Designing an antibody against monomethylamine corrinoid protein 2

The target is monomethylamine corrinoid protein 2 (mtmC2) from Methanosarcina mazei. Its site is a largely helical surface with exposed hydrophobic side chains, bordered by charged residues and loops.

Target sequence: MTNTEIFNKLTNAIVTQDIAGCAKLTQEALDAGISPLDIITKGLSPGMKIIGDKFEAAEIFLPQIMMSGKAMSSAMEILTPELEKTKVEGEEGTGLAITFVAEGDIHDIGHRLVTTMLGANGFDILDLGVDVLNETVIEEAAKRKGQKIILVGSALMTTSMLGQKDLMDRLREENLRDSVKCMFGGAPVSDKWIDEIGADATAENAAEAAKVALNVMK

The starting binder is an antibody Fv: VH: QVQLVESGGGVVQPGRSLRLSCAASGFTFSNYAMHWVRQAPGKGLEWVAVISFSGRYKYSVDSVKGRFTISRDNSKNTLFLQMNSLRAEDTAVYYCARHYDYSGYFDYWGQGTTVTVSS VL: QSVLTQPPSVSAAPGQKVTISCSGSSSNIGKNYVSWYQQLPGTAPKLLIYDNNKRPSGIPDRFSGSKSGTSTTLGITGLQTGDEADYYCGAWDSSLSAWVFGGGTKLTVL

Structure prediction before any mutation:
Amino acid sequence: MTNTEIFNKLTNAIVTQDIAGCAKLTQEALDAGISPLDIITKGLSPGMKIIGDKFEAAEIFLPQIMMSGKAMSSAMEILTPELEKTKVEGEEGTGLAITFVAEGDIHDIGHRLVTTMLGANGFDILDLGVDVLNETVIEEAAKRKGQKIILVGSALMTTSMLGQKDLMDRLREENLRDSVKCMFGGAPVSDKWIDEIGADATAENAAEAAKVALNVMK
Amino acid sequence: QVQLVESGGGVVQPGRSLRLSCAASGFTFSNYAMHWVRQAPGKGLEWVAVISFSGRYKYSVDSVKGRFTISRDNSKNTLFLQMNSLRAEDTAVYYCARHYDYSGYFDYWGQGTTVTVSS
Amino acid sequence: QSVLTQPPSVSAAPGQKVTISCSGSSSNIGKNYVSWYQQLPGTAPKLLIYDNNKRPSGIPDRFSGSKSGTSTTLGITGLQTGDEADYYCGAWDSSLSAWVFGGGTKLTVL
């Protein structure tokens, strides 16, 4: 079985809520020598993107996205220990990543993946969870002034993306903008949007998010 | 010390409405999806509805679609089930249940509240 | 008729072992992880087994679960009179877009 065939099967297991199949295929991919990061970025994450798109288009509903999330979670139970073995030693003092989702119900899955990847790449983690008000993010950043901090926010919907502009405006108003780095992601987020709101970075997926965050914190 | 306490059950005539409540404590309510599950007298369990963490997304079993609405108020740690156009077959004990992670299982259940629909 | 099929009753003496079967299809047990619930007389269901064979904290290891194909089995060893209850298997069903349960099995401890 080629790596492309394995990745396609993983993607399909996510899309069809095949929880047992997803866990089995994840283990088979590891046994075949495929890196945990490639399994995530090339097999699992594309499945979650397809599910998010279908949910937005009203082709599927809340239970299906919840059960695709279980398939992803089952794969991550297998992959997380392997990611910890590959953690880069020389990246101590990388900084604190404050991770959050303004819109929690769908983005919680992607948020948990981004958070896991950041931790695996040497960040200390403060996970604020889902349905997080901009005020909460500002309070946590202000408490930790002087620390090396990156704010990592996720949005799936255009309305949640507009909340990113409000957050950047409030950081400037509170004189915190220079105290933190700011990275935002999600399907509607673009480089043009990042430039418009004056944030530091975006990434296409969770694995790229960790690489981009490391680079921004240099 | 997770606790879920249902209330609002009673005896009502067919075609009438009833609203059930479930008071939650001992956990961060807004971090969990919540469900209603019912059990008709002498019968097994039937899943009724699910609501997402924020309350934005909802889904229910076909037999109650258009009649029952699940909702939540996270500021009051309370789950609701609005039941309209009640029928005799809706007679059951109604349980609220917590959704663990992204699983297909319910880790904590309330003690239930009884709804009887009869003329 | 329930989507998941369980025997209506089983019985055994204290100290003995019993198994409770639950049969489904590829759209539920075949694809998905299974849970088991214990319902003591007059009480709410309680989670007994999750993710096919895992036990929540506080559930003794004499309760076990297994899954093969489209079927699952709850095993109970060292039966006690306090184990008299109804037992339900549960799973997500992708074709029905619903969480489904077995019809329940009444366990009697003689």

Numbering runs sequentially along each chain, and binder residues are marked heavy or light. All structures and outcomes here come from computation, not measurement. Each candidate is built on and compared with the template, the best design so far.

1. Heavy A33 grazes target M66, while heavy Y57 rests against target F55, L62, D105 and I106. Does binding get better or worse with heavy A33G/Y57L? Worse, the prediction says. No reliable placement emerges, so the cause is uncertain, but leucine may cover this mostly hydrophobic patch less well than an aromatic ring.

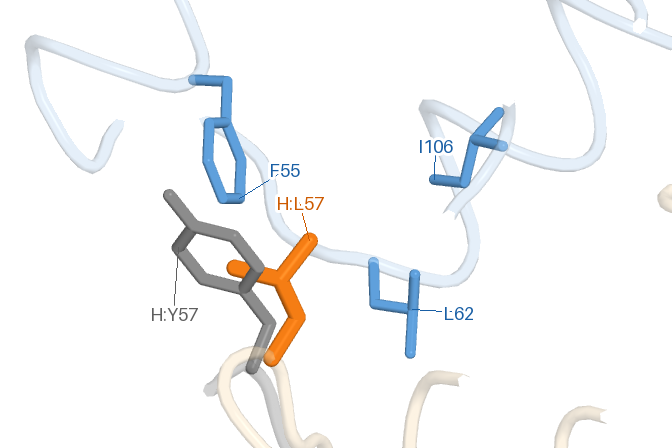
Heavy Y57L near target F55, L62 and I106, with the old binder overlaid on the new pose, the old side chain gray, the new orange and target residues blue. These views use one predicted model apiece and draw its polar contacts as dashes; only those that persist from model to model count as bonds in the text.

2. Heavy S54 hydrogen-bonds to target D105, and heavy A33 brushes target M66. Does heavy A33G/S54T damage binding? It doesn't; predicted binding is stable, and the template stays. Threonine retains a hydroxyl and the bonds to target D105, and also meets target D131. Glycine makes no lasting contact, suggesting that alanine's methyl is dispensable.

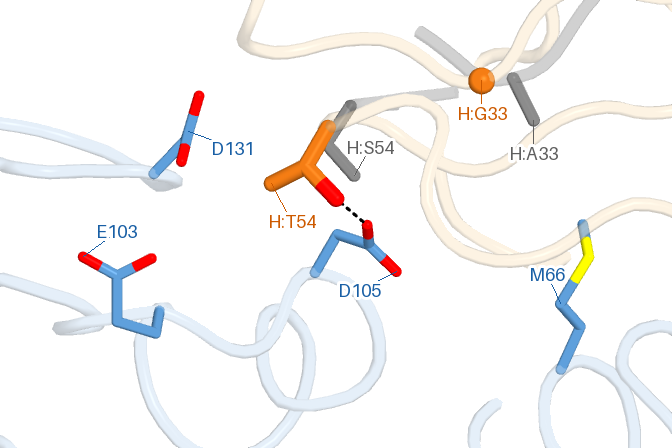
Heavy A33G/S54T with target M66, E103, D105 and D131.

3. Heavy S52 touches target L62 and hydrogen-bonds to target D105, heavy R56 forms a salt bridge with target E103, and heavy A33 skims target M66. Does heavy A33G/S52A/R56S strengthen binding? No, predicted binding gets far weaker. The binder cannot be placed with confidence. Losing the hydroxyl, the salt bridge or both may loosen its hold on these acidic residues.

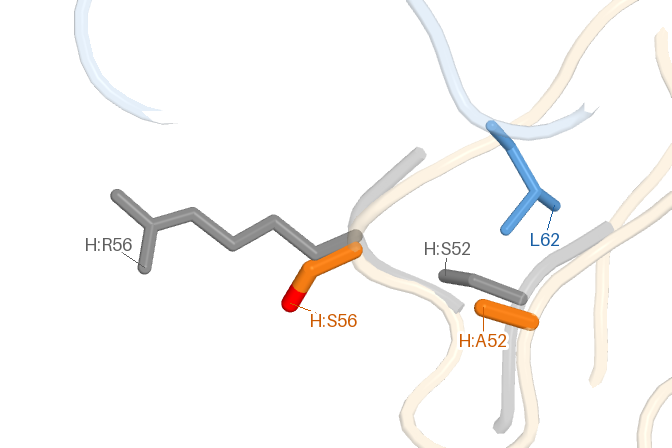
Heavy S52A/R56S near target L62, with the old binder overlaid on the new pose.

4. Heavy H99 leans on target M66, which heavy A33 just reaches. Is it correct that heavy A33G/H99F outperforms the template? No; it is predicted to underperform badly. There are no dependable contacts to explain this. Since candidate 2 tolerates the glycine, suspicion falls on replacing a polar ring with a nonpolar one.

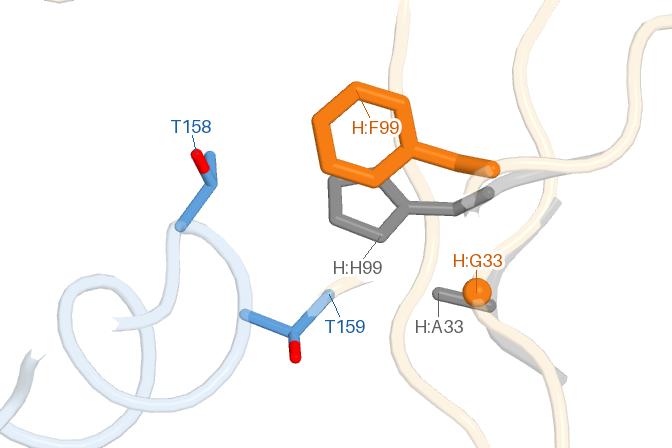
Heavy A33G/H99F near target T158 and T159, with the old binder overlaid on the new pose.

5. Heavy N31 lightly touches target V130, and heavy R56 pairs with target E103. What does heavy N31R/R56D do to affinity? It raises predicted affinity, and this candidate becomes the template. Arginine brushes target L128, V130 and D131, while aspartate gives up the salt bridge and sits near the like-charged target D105. Heavy Y102 gains a hydrogen bond to the backbone of target D108, which may help, but the mutated residues' own contacts do not explain the gain.

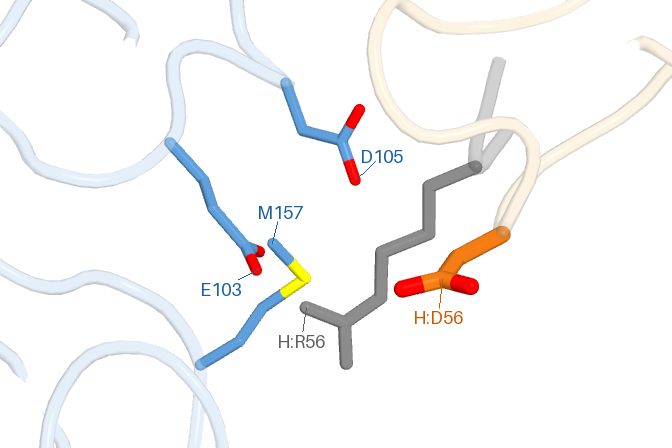
Heavy R56D with target E103, D105 and M157.

6. Heavy Y57 now lies against target F55 and L62, while heavy Y102 hydrogen-bonds to target D108 and I109 and touches target R112. Is binding better or worse with heavy Y57L/Y102Q? Far worse, by prediction, with no trustworthy pose. Leucine again accompanies a loss, and the larger drop hints that the ring of heavy Y102 matters too.

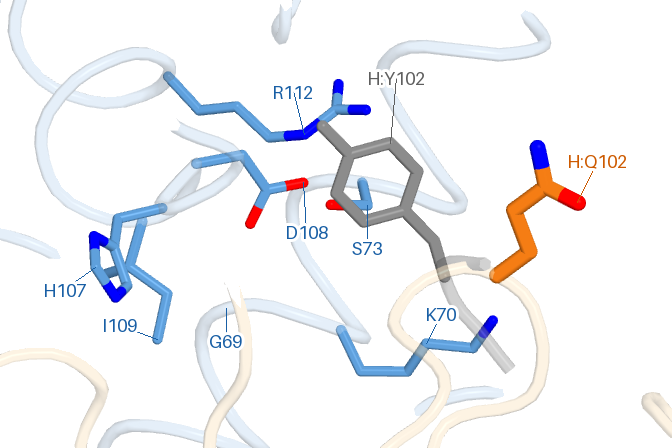
Heavy Y102Q with target K70, D108, I109 and R112.

7. Heavy A33 grazes target M66, heavy D56 sits near target D105, heavy Y57 covers target F55 and L62, and heavy H99 meets target M66. Does heavy A33G/D56R/Y57F/H99Y damage binding? It doesn't; predicted binding improves, and all four mutations carry forward. Arginine brushes target M157, phenylalanine adds target I106, tyrosine keeps target M66, and glycine has no stable partner. Relief of charge repulsion and broader hydrophobic contact may both contribute, though no mutation is isolated. Unlike the phenylalanine of candidate 4, heavy Y99 retains a polar group.

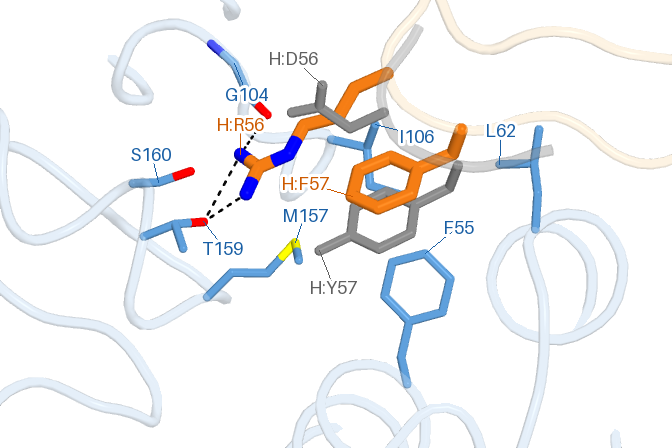
Heavy D56R/Y57F with target F55, L62, I106 and M157.

8. Heavy R31 rests on target V130, and heavy Y100 only skims target R112. Does heavy R31N/Y100S strengthen binding? No, computed binding gets much weaker. The pose is unreliable, and the modest original contacts do not explain so large a loss. The tyrosine might support the shape of CDR-H3, the third heavy-chain binding loop.

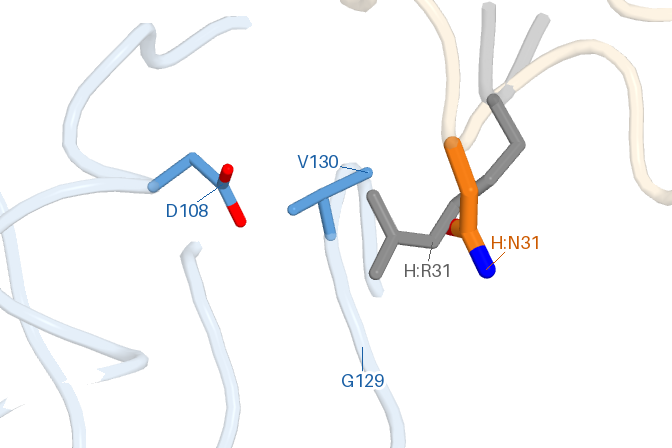
Heavy R31N with target D108, G129 and V130.

9. Heavy S54 now makes only glancing contact with target D131. Is it correct that heavy S54H outperforms the template? No; predicted performance is on par. Histidine hydrogen-bonds to the backbone of target G104 and D105 and touches target I106. However, heavy F53 loses target D105 and light K31 loses target D18 and A20, so gains and losses may cancel.

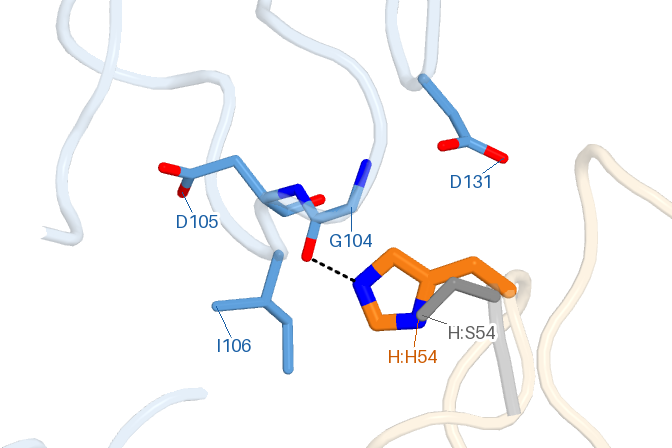
Heavy S54H with target G104, D105, I106 and D131.

10. Light W92 lies against target P63 and M67. What does light W92Y do to affinity? Nothing meaningful; predicted affinity holds steady, and the template is unchanged. Tyrosine keeps the same partners, suggesting that either ring suits this hydrophobic patch. A new salt bridge from heavy R31 to target E140 brings no evident net benefit.

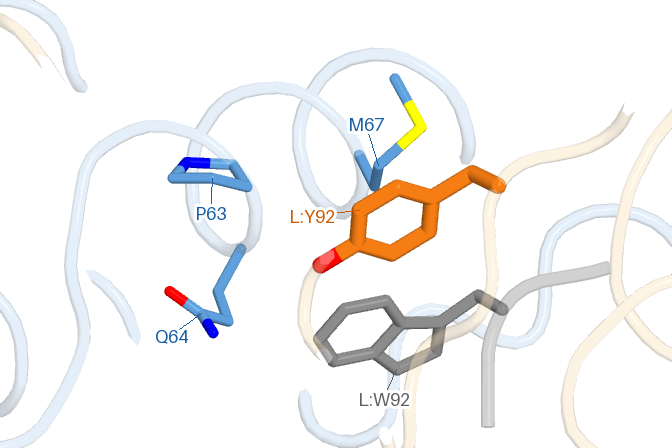
Light W92Y with target P63, Q64 and M67.

11. Heavy F57 covers target F55, L62 and I106, while heavy Y105 has no consistent target contact. Does binding get better or worse with heavy F57Y/Y105A? Most likely neither, according to the prediction, so the template stays. Tyrosine keeps target F55 and L62 but loses I106, and alanine remains out of contact. The shared ring probably does the work at heavy 57.

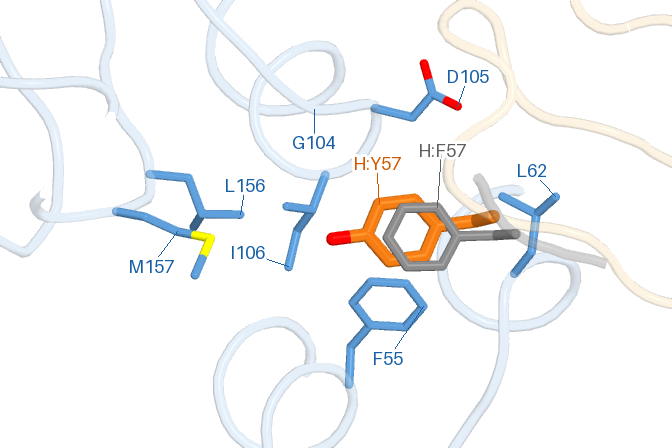
Heavy F57Y with target F55, L62, D105 and I106.

12. Heavy R31 still rests on target V130. Does heavy R31N alone damage binding? It doesn't; modelled binding is stable, and the template keeps arginine. Asparagine finds no regular partner, so that contact seems dispensable. This points to heavy Y100S, alone or in combination, as the source of the loss in candidate 8.

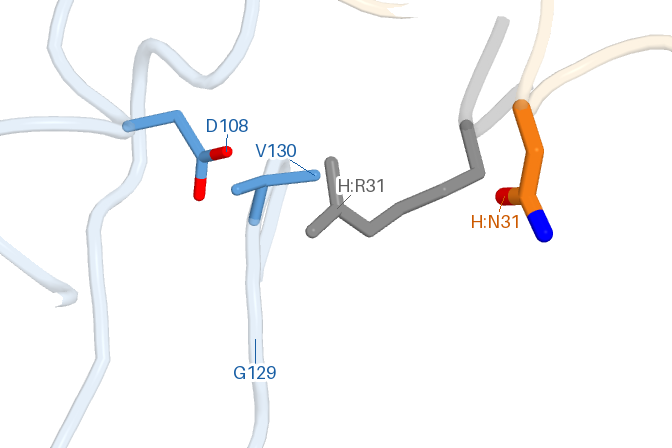
Heavy R31N beside target D108, G129 and V130.

13. Heavy R31 contacts target V130, heavy F57 covers target F55, L62 and I106, heavy Y105 has no steady partner, and light W92 meets target P63 and M67. Does heavy R31S/F57Y/Y105A with light W92Y strengthen binding? Yes, predicted binding strengthens slightly, making this the template. Both new tyrosines keep their predecessors' contacts, and light Y92 adds a hydrogen bond to target Q64. Serine grazes target V130, and alanine stays out of contact. The new bond may help, but light W92Y alone is neutral, so the gain may depend on the combination.

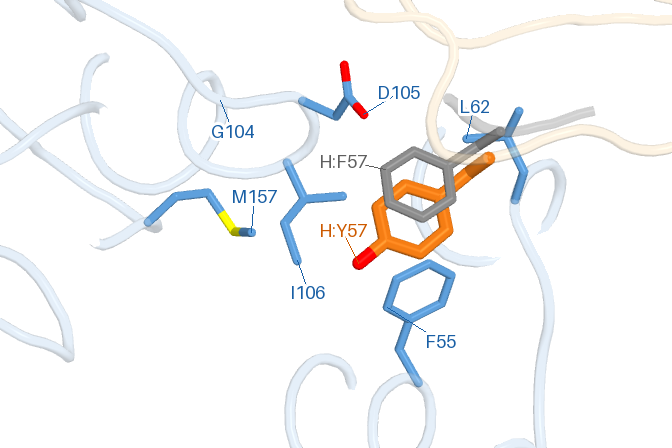
Heavy F57Y with target F55, L62, I106 and M157.

14. Heavy S52 sits against target L62, while light Y92 touches target P63 and M67 and hydrogen-bonds to target Q64. Is it correct that heavy S52R with light Y92W outperforms the template? No; it is predicted to underperform by a wide margin, with no dependable placement. Tryptophan serves at light 92 in earlier templates, so the likelier cause is arginine crowding a space that fits serine.

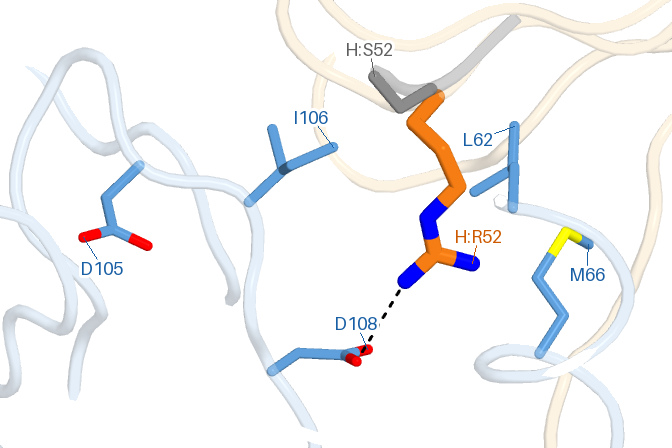
Heavy S52R with target L62, M66, D105, I106 and D108.

The best design overall is candidate 13: VH: QVQLVESGGGVVQPGRSLRLSCAASGFTFSSYGMHWVRQAPGKGLEWVAVISFSGRYKYSVDSVKGRFTISRDNSKNTLFLQMNSLRAEDTAVYYCARYYDYSGAFDYWGQGTTVTVSS VL: QSVLTQPPSVSAAPGQKVTISCSGSSSNIGKNYVSWYQQLPGTAPKLLIYDNNKRPSGIPDRFSGSKSGTSTTLGITGLQTGDEADYYCGAYDSSLSAWVFGGGTKLTVL

It differs from the start by heavy N31S/A33G/H99Y/Y105A and light W92Y. Its predicted binding is far better than the starting binder's, and its modelled interface is moderately confident.

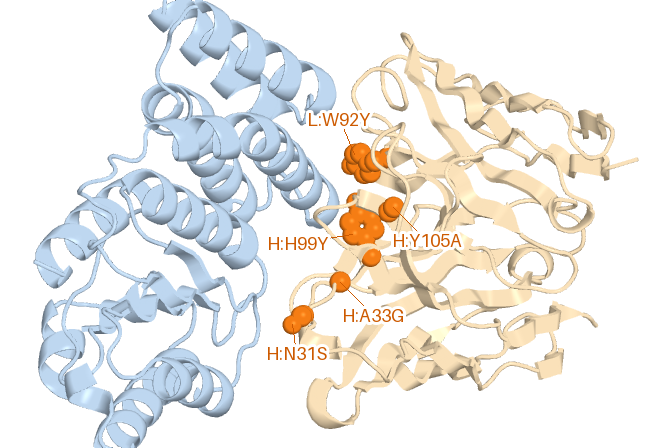
The final complex, with the target pale blue, the binder pale orange and side chains that differ from the start as orange spheres.

The predictions favor aromatic coverage of the target's hydrophobic surface. That means tyrosine or phenylalanine at heavy 57 against target F55, L62 and I106, a ring with a polar group at heavy 99 against target M66, and tyrosine or tryptophan at light 92 against target P63 and M67. Heavy V50, heavy Y59 and light W99 complete this cover, though no candidate tests them. Also untested are the salt bridges around it, from heavy D101, light D51 and light K54 to target R112, K70 and E77, respectively.

The predictions also favor keeping a small serine at heavy 52 and tyrosines at heavy 100 and 102, while heavy 31, 33, 54 and 105 accept some variation. They argue against heavy Y57L, H99F, Y100S, Y102Q, S52A, S52R and R56S, with the caution that each appears only alongside other mutations.